Researcher: A lone phenylalanine sits in a loop of our site, on a DNA-binding protein from Planococcaceae. The binder is an antibody Fv.

Target: MKDNHTSTPLPPGVSKPAVRALHHHGIFTLEELATKSFKEVQAYHGIGPKVLRILEEALKVNGLSFLTD

Starting design: VH: EVQLVESGGALVQPGRSLRLSCAASGFTFSGIYMHWVRQAPGKGLEWVSGINGGGGPLGYADSVKGRFTISRDNAKNSLYLQVNSLRAEDTALYYCVKEPSDYDYDDNPDADGEYWGQGTLVTVSS VL: DIVMTQFPLSLPVTPGEPASISCRSSQSLLQSDGLNLLDWYLQKPGQSPQLLIYLVSNRASGVPDRFSGSGSGTDFTLKISRVEAEDVGVYYCMQWSNLETFGQGTRLEIK

Modeller: Every structure and outcome here is predicted, not measured. Numbering is sequential along each chain. HC and LC mark the antibody's heavy and light chains, and unprefixed residues are the target's. Each round is compared with the parent, the best design so far.

Researcher: What does HC D102->N / LC L35->N / LC W96->K do?

Modeller: HC D102 hydrogen-bonds to S15, LC L35 touches V19, and LC W96 lies across K16, V19 and R20. Predicted binding is weaker, with no reliable pose. Losing nonpolar cover and adding positive charge near K16 and R20 may both hurt.

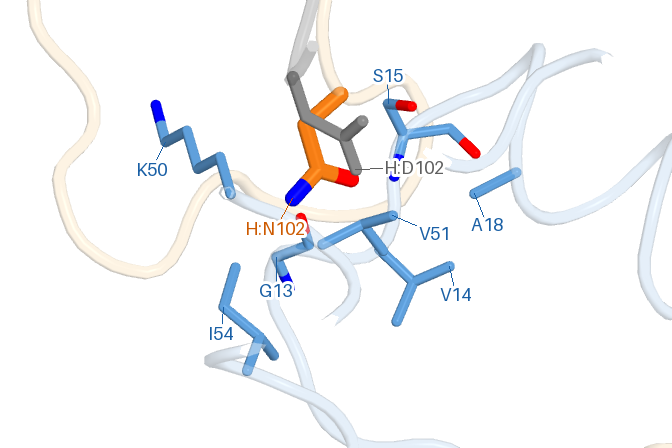
HC D102->N overlaid on the parent's pose near S15 and V51, with the old side chain gray, the new orange and target residues blue. The close-ups each come from a single predicted structure, whose polar contacts are dashed; a bond that most other predictions lack is treated as absent in the text.

Researcher: And HC N52->D / HC Y103->D / HC D106->S?

Modeller: HC N52 touches H45, HC Y103 rests on G48 and P49, and HC D106 pairs with R53. The prediction is about level. The new aspartates only graze the target and the salt bridge disappears, suggesting those contacts are dispensable.

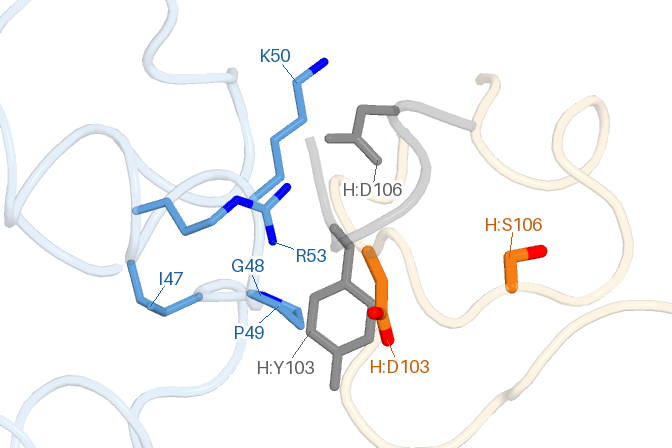
HC Y103->D / HC D106->S near G48, P49 and R53.

Researcher: What about HC Y33->W?

Modeller: The tyrosine contacts P17, R20, H45 and G46. Predicted binding is essentially unchanged. Tryptophan keeps all but P17, including a hydrogen bond to the H45 backbone, so either ring seems to serve.

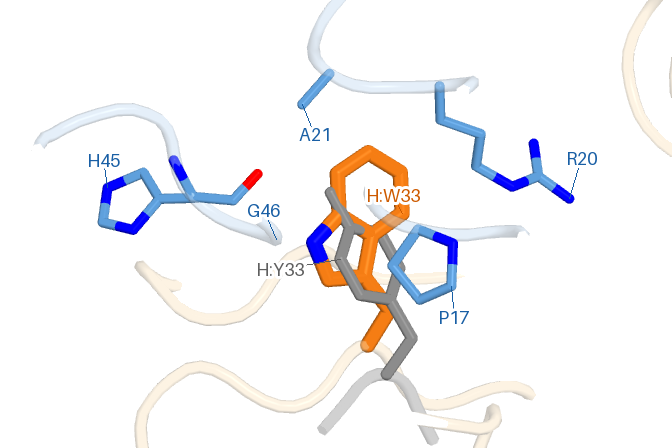
HC Y33->W beside P17, R20 and H45.

Researcher: And HC G31->R / HC I32->Q / LC S32->R?

Modeller: Neither HC residue has a steady contact, and LC S32 just brushes F28. This comes out ahead in the prediction and becomes the parent. HC R31 hydrogen-bonds to the backbone of Q42, Y44, G46 and I47, HC Q32 grazes P17, and LC R32 lies against F28 while pairing with E32. Either arginine's long reach could explain the gain.

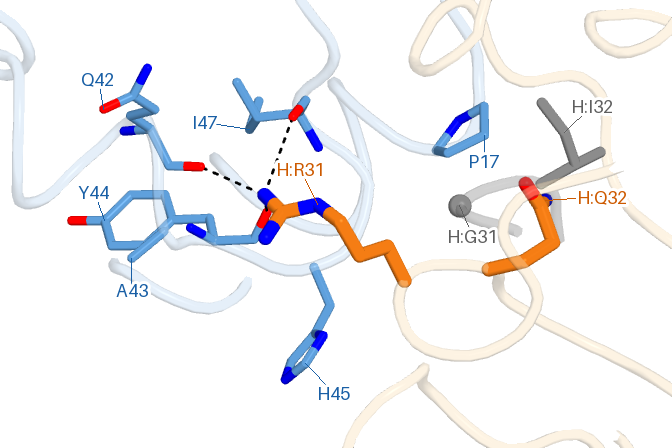
HC G31->R / HC I32->Q near P17, Q42, Y44 and I47.

Researcher: How does HC Y33->N / LC D33->R / LC E100->Y fare?

Modeller: HC Y33 covers P17, R20 and G46, LC D33 hydrogen-bonds to H23, and LC E100 pairs with R20. The variant is far less likely to bind, by the model, and cannot be placed confidently. Depriving R20 of both a ring and a countercharge is a plausible cause.

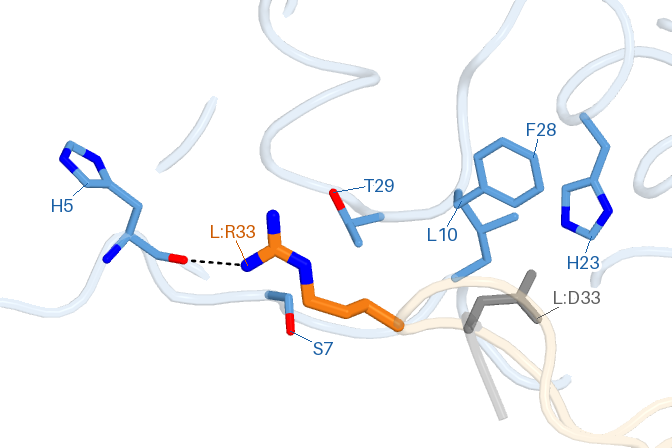
LC D33->R near H23 and F28.

Researcher: And HC E99->L / LC L35->Y / LC W96->Q?

Modeller: HC E99 forms a salt bridge with R20, LC L35 touches V19, and LC W96 spans K16, V19 and R20. Predicted binding is much weaker. No dependable pose emerges, but R20 again loses an acid and a ring, which may be responsible.

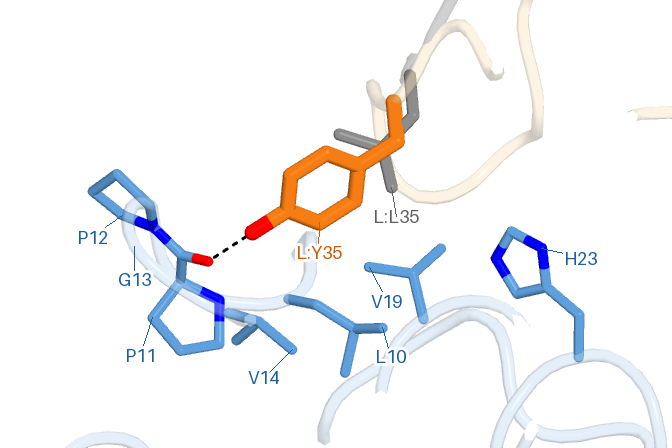
LC L35->Y near L10, V14 and V19.

Researcher: What of HC R31->M / HC Y103->W / LC D33->Y?

Modeller: HC R31 bonds to target backbone, HC Y103 rests on G48 and P49, and LC D33 bonds to H23. This comes out behind in the prediction. The new rings add contacts with I47, S7 and T29, but methionine holds nothing and the H23 bond goes. Extra packing apparently cannot replace those hydrogen bonds.

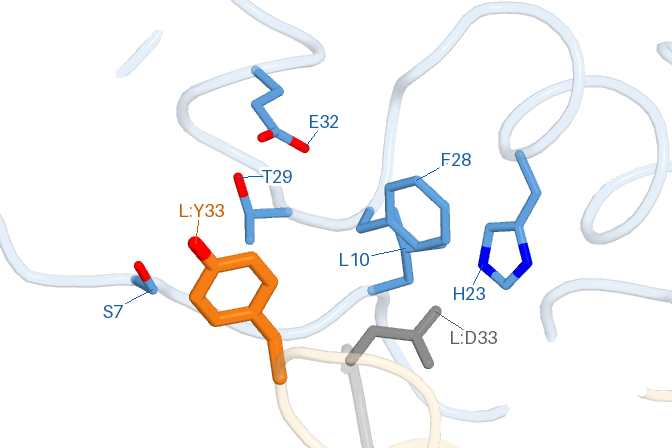
LC D33->Y beside S7, H23, F28 and T29.

Researcher: And HC P57->R / LC D33->S / LC L35->Y?

Modeller: HC P57 has no lasting contact, LC D33 meets H23 and F28, and LC L35 touches only V19. Predicted binding is much stronger, making this the parent. HC R57 reaches H24. LC S33 keeps the H23 bond and adds a backbone-to-backbone bond with L10. LC Y35 nestles against L10, P11, V14 and V19 and bonds to the P11 backbone. Small serine probably lets the loops approach, while tyrosine suits a nonpolar patch edged with exposed backbone.

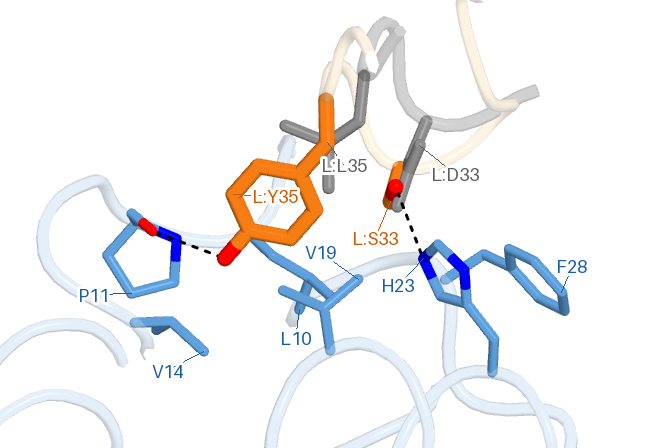
LC D33->S / LC L35->Y with L10, P11, V19 and H23.

Researcher: What happens with HC Y103->D / LC R32->N / LC S33->N?

Modeller: HC Y103 now lies along G46 to G48, LC R32 holds F28 and E32, and LC S33 meets L10, H23 and F28. The change is computed to be very unfavorable, leaving no trustworthy pose. Asparagine may be too short to replace LC R32 and too bulky to replace LC S33.

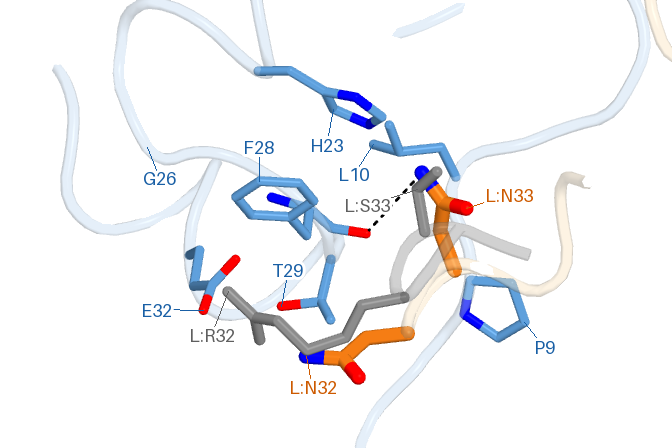
LC R32->N / LC S33->N near L10, H23, F28 and E32.

Researcher: And HC Y103->S / LC S33->D / LC Y35->L?

Modeller: The parent's residues bond to the backbone of G46, L10 and P11, respectively. This falls far behind in the prediction. HC S103 only skims K50, and the restored LC residues keep H23, F28 and V19 but release the loop from L10 to V14, a likely cost.

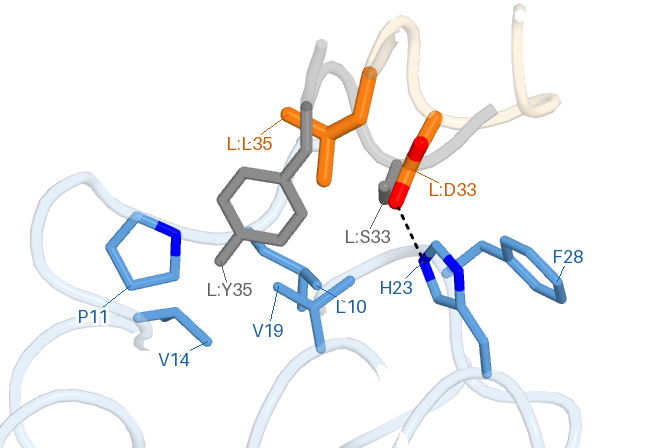
LC S33->D / LC Y35->L with L10, P11, V19 and H23.

Researcher: What about HC Y103->S alone?

Modeller: It removes the same ring from G46 to G48. Predicted binding is stronger, and this becomes the parent. Serine makes no stable contact, but HC D104 gains P49 and HC Y105 gains G46, perhaps because CDR-H3 has room to settle. This also traces the previous round's loss to the LC pair.

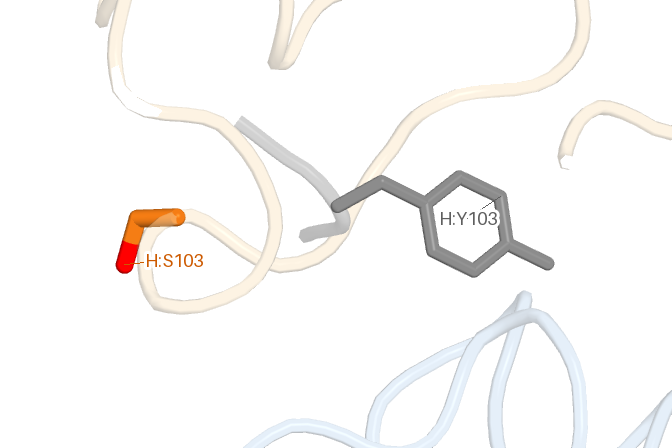
HC Y103->S with the old binder overlaid on the new pose and no target residue close enough to draw.

Researcher: And HC D104->T / LC R32->G / LC L37->Y?

Modeller: HC D104 contacts P49 and K50, LC R32 holds F28 and E32, and LC L37 touches H23. By the model, binding is far less likely, and the pose is uncertain. Losing the E32 salt bridge or crowding H23 could contribute.

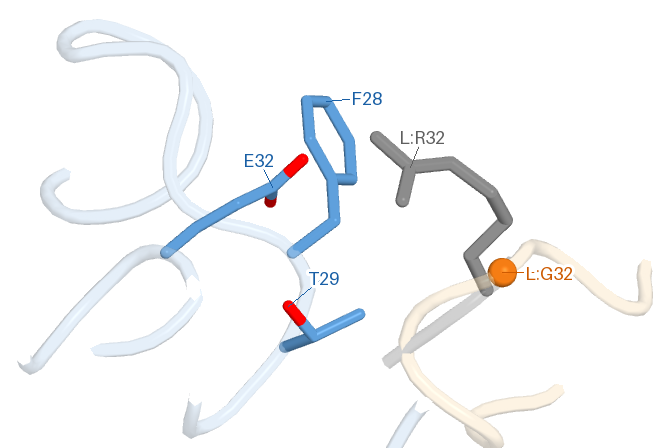
LC R32->G near F28, T29 and E32.

Researcher: How about HC D102->W / LC R32->F / LC L37->F?

Modeller: HC D102 now only brushes the target, around S15, while the LC residues hold F28, E32 and H23. Predicted binding is much weaker, without a convincing pose. The rings may not fit, and phenylalanine cannot pair with E32.

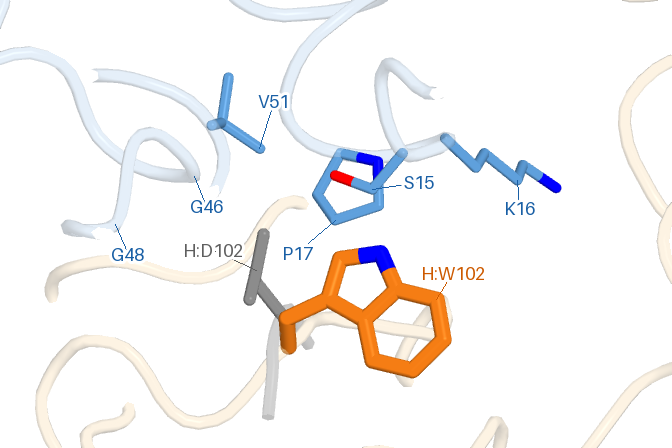
HC D102->W overlaid on the parent's pose near S15, P17 and V51.

Researcher: And HC Y33->W / LC Y35->F / LC D39->P?

Modeller: HC Y33 touches R20, LC Y35 bonds to the backbone of P11, G13 and V14, and LC D39 pairs with K16. This is computed to be strongly unfavorable. Both new rings still pack, but phenylalanine lacks the hydroxyl for those bonds, and proline releases K16, which finds other acids. Since HC W33 was tolerated earlier, the LC mutations are the likelier causes.

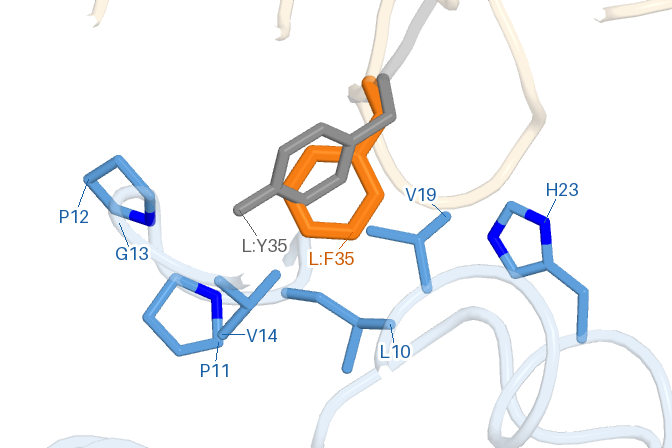
LC Y35->F beside P11, G13 and V14.

Researcher: What does HC R31->I / LC S33->T / LC L55->N do?

Modeller: HC R31 now rests on H45, LC S33 bonds to L10, H23 and F28, and LC L55 touches K16. It comes out far behind in the prediction. Isoleucine makes only glancing contact, asparagine leaves K16, and threonine packs without serine's hydrogen bonds. Any of these losses could matter.

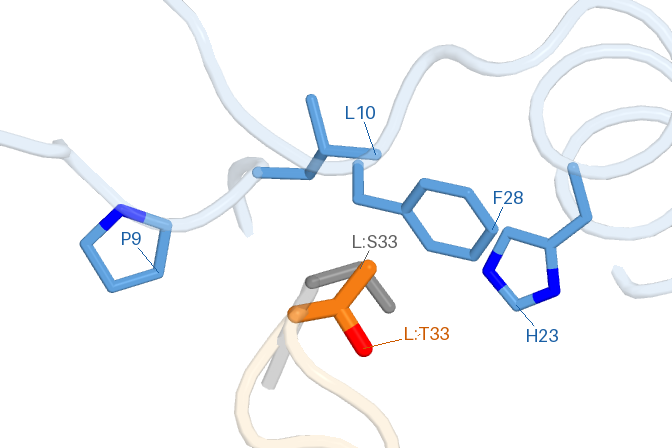
LC S33->T near L10, H23 and F28.

Researcher: And HC P100->F?

Modeller: The proline grazes K16 and P17. Predicted binding is about the same, so the parent stays. Phenylalanine leans on K16, and HC D104 and HC Y105 gain bonds to target backbone. The contacts don't explain why no benefit follows.

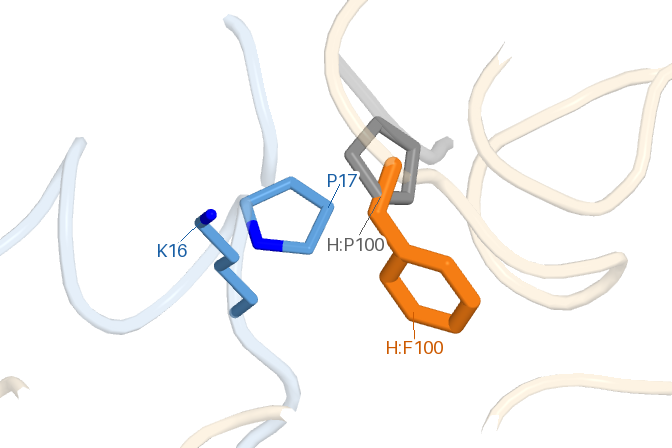
HC P100->F beside K16 and P17.

Researcher: What about HC Y33->K / HC D104->T / LC S33->T?

Modeller: HC Y33 touches R20, HC D104 bonds to the K50 backbone, and LC S33 bonds to L10, H23 and F28. Predicted binding is far weaker. Lysine puts like charge beside R20, HC T104 loses K50, and LC T33 keeps the H23 bond but neither backbone bond. Repulsion may contribute, as may threonine's extra methyl at the close LC contact.

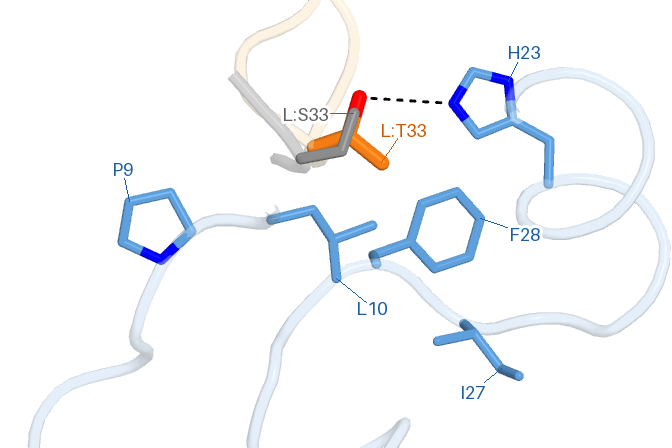
LC S33->T among L10, H23, I27 and F28.

Researcher: Which design is best overall?

Modeller: It carries HC G31->R / HC I32->Q / HC P57->R / HC Y103->S / LC S32->R / LC D33->S / LC L35->Y. Its predicted binding is far stronger than the starting design's, with a confidently modelled interface.

Final design: VH: EVQLVESGGALVQPGRSLRLSCAASGFTFSRQYMHWVRQAPGKGLEWVSGINGGGGRLGYADSVKGRFTISRDNAKNSLYLQVNSLRAEDTALYYCVKEPSDSDYDDNPDADGEYWGQGTLVTVSS VL: DIVMTQFPLSLPVTPGEPASISCRSSQSLLQRSGYNLLDWYLQKPGQSPQLLIYLVSNRASGVPDRFSGSGSGTDFTLKISRVEAEDVGVYYCMQWSNLETFGQGTRLEIK

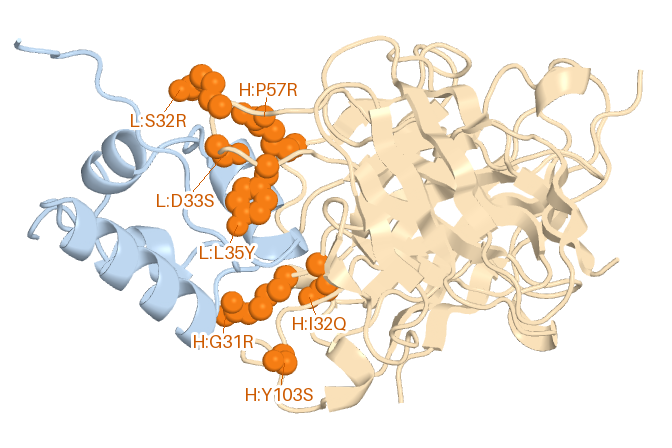
The whole final complex, with the target pale blue, the binder pale orange and side chains changed from the start as orange spheres.

Researcher: So what does this target want?

Modeller: The predictions favor a CDR-L1 that hydrogen-bonds to target backbone: small LC S33 against L10, H23 and F28, and LC Y35 offering both ring and hydroxyl to the loop from L10 to V14. Beside them, long, positive LC R32 covers F28 and pairs with E32.

They also favor acids and nonpolar cover around the basic helix. LC D39 pairs with K16, HC E99 and LC E100 pair with R20, and HC Y33 and LC W96 supply rings. In CDR-H3, serine is preferred to tyrosine at HC 103, leaving the contacts to HC D104 and HC Y105.

Most mutations come in groups, so individual roles remain inferences. Still, the predictions argue against adding positive charge near K16 or R20, removing their acidic partners, enlarging LC S33, or giving up the charge of LC R32 or the hydroxyl of LC Y35.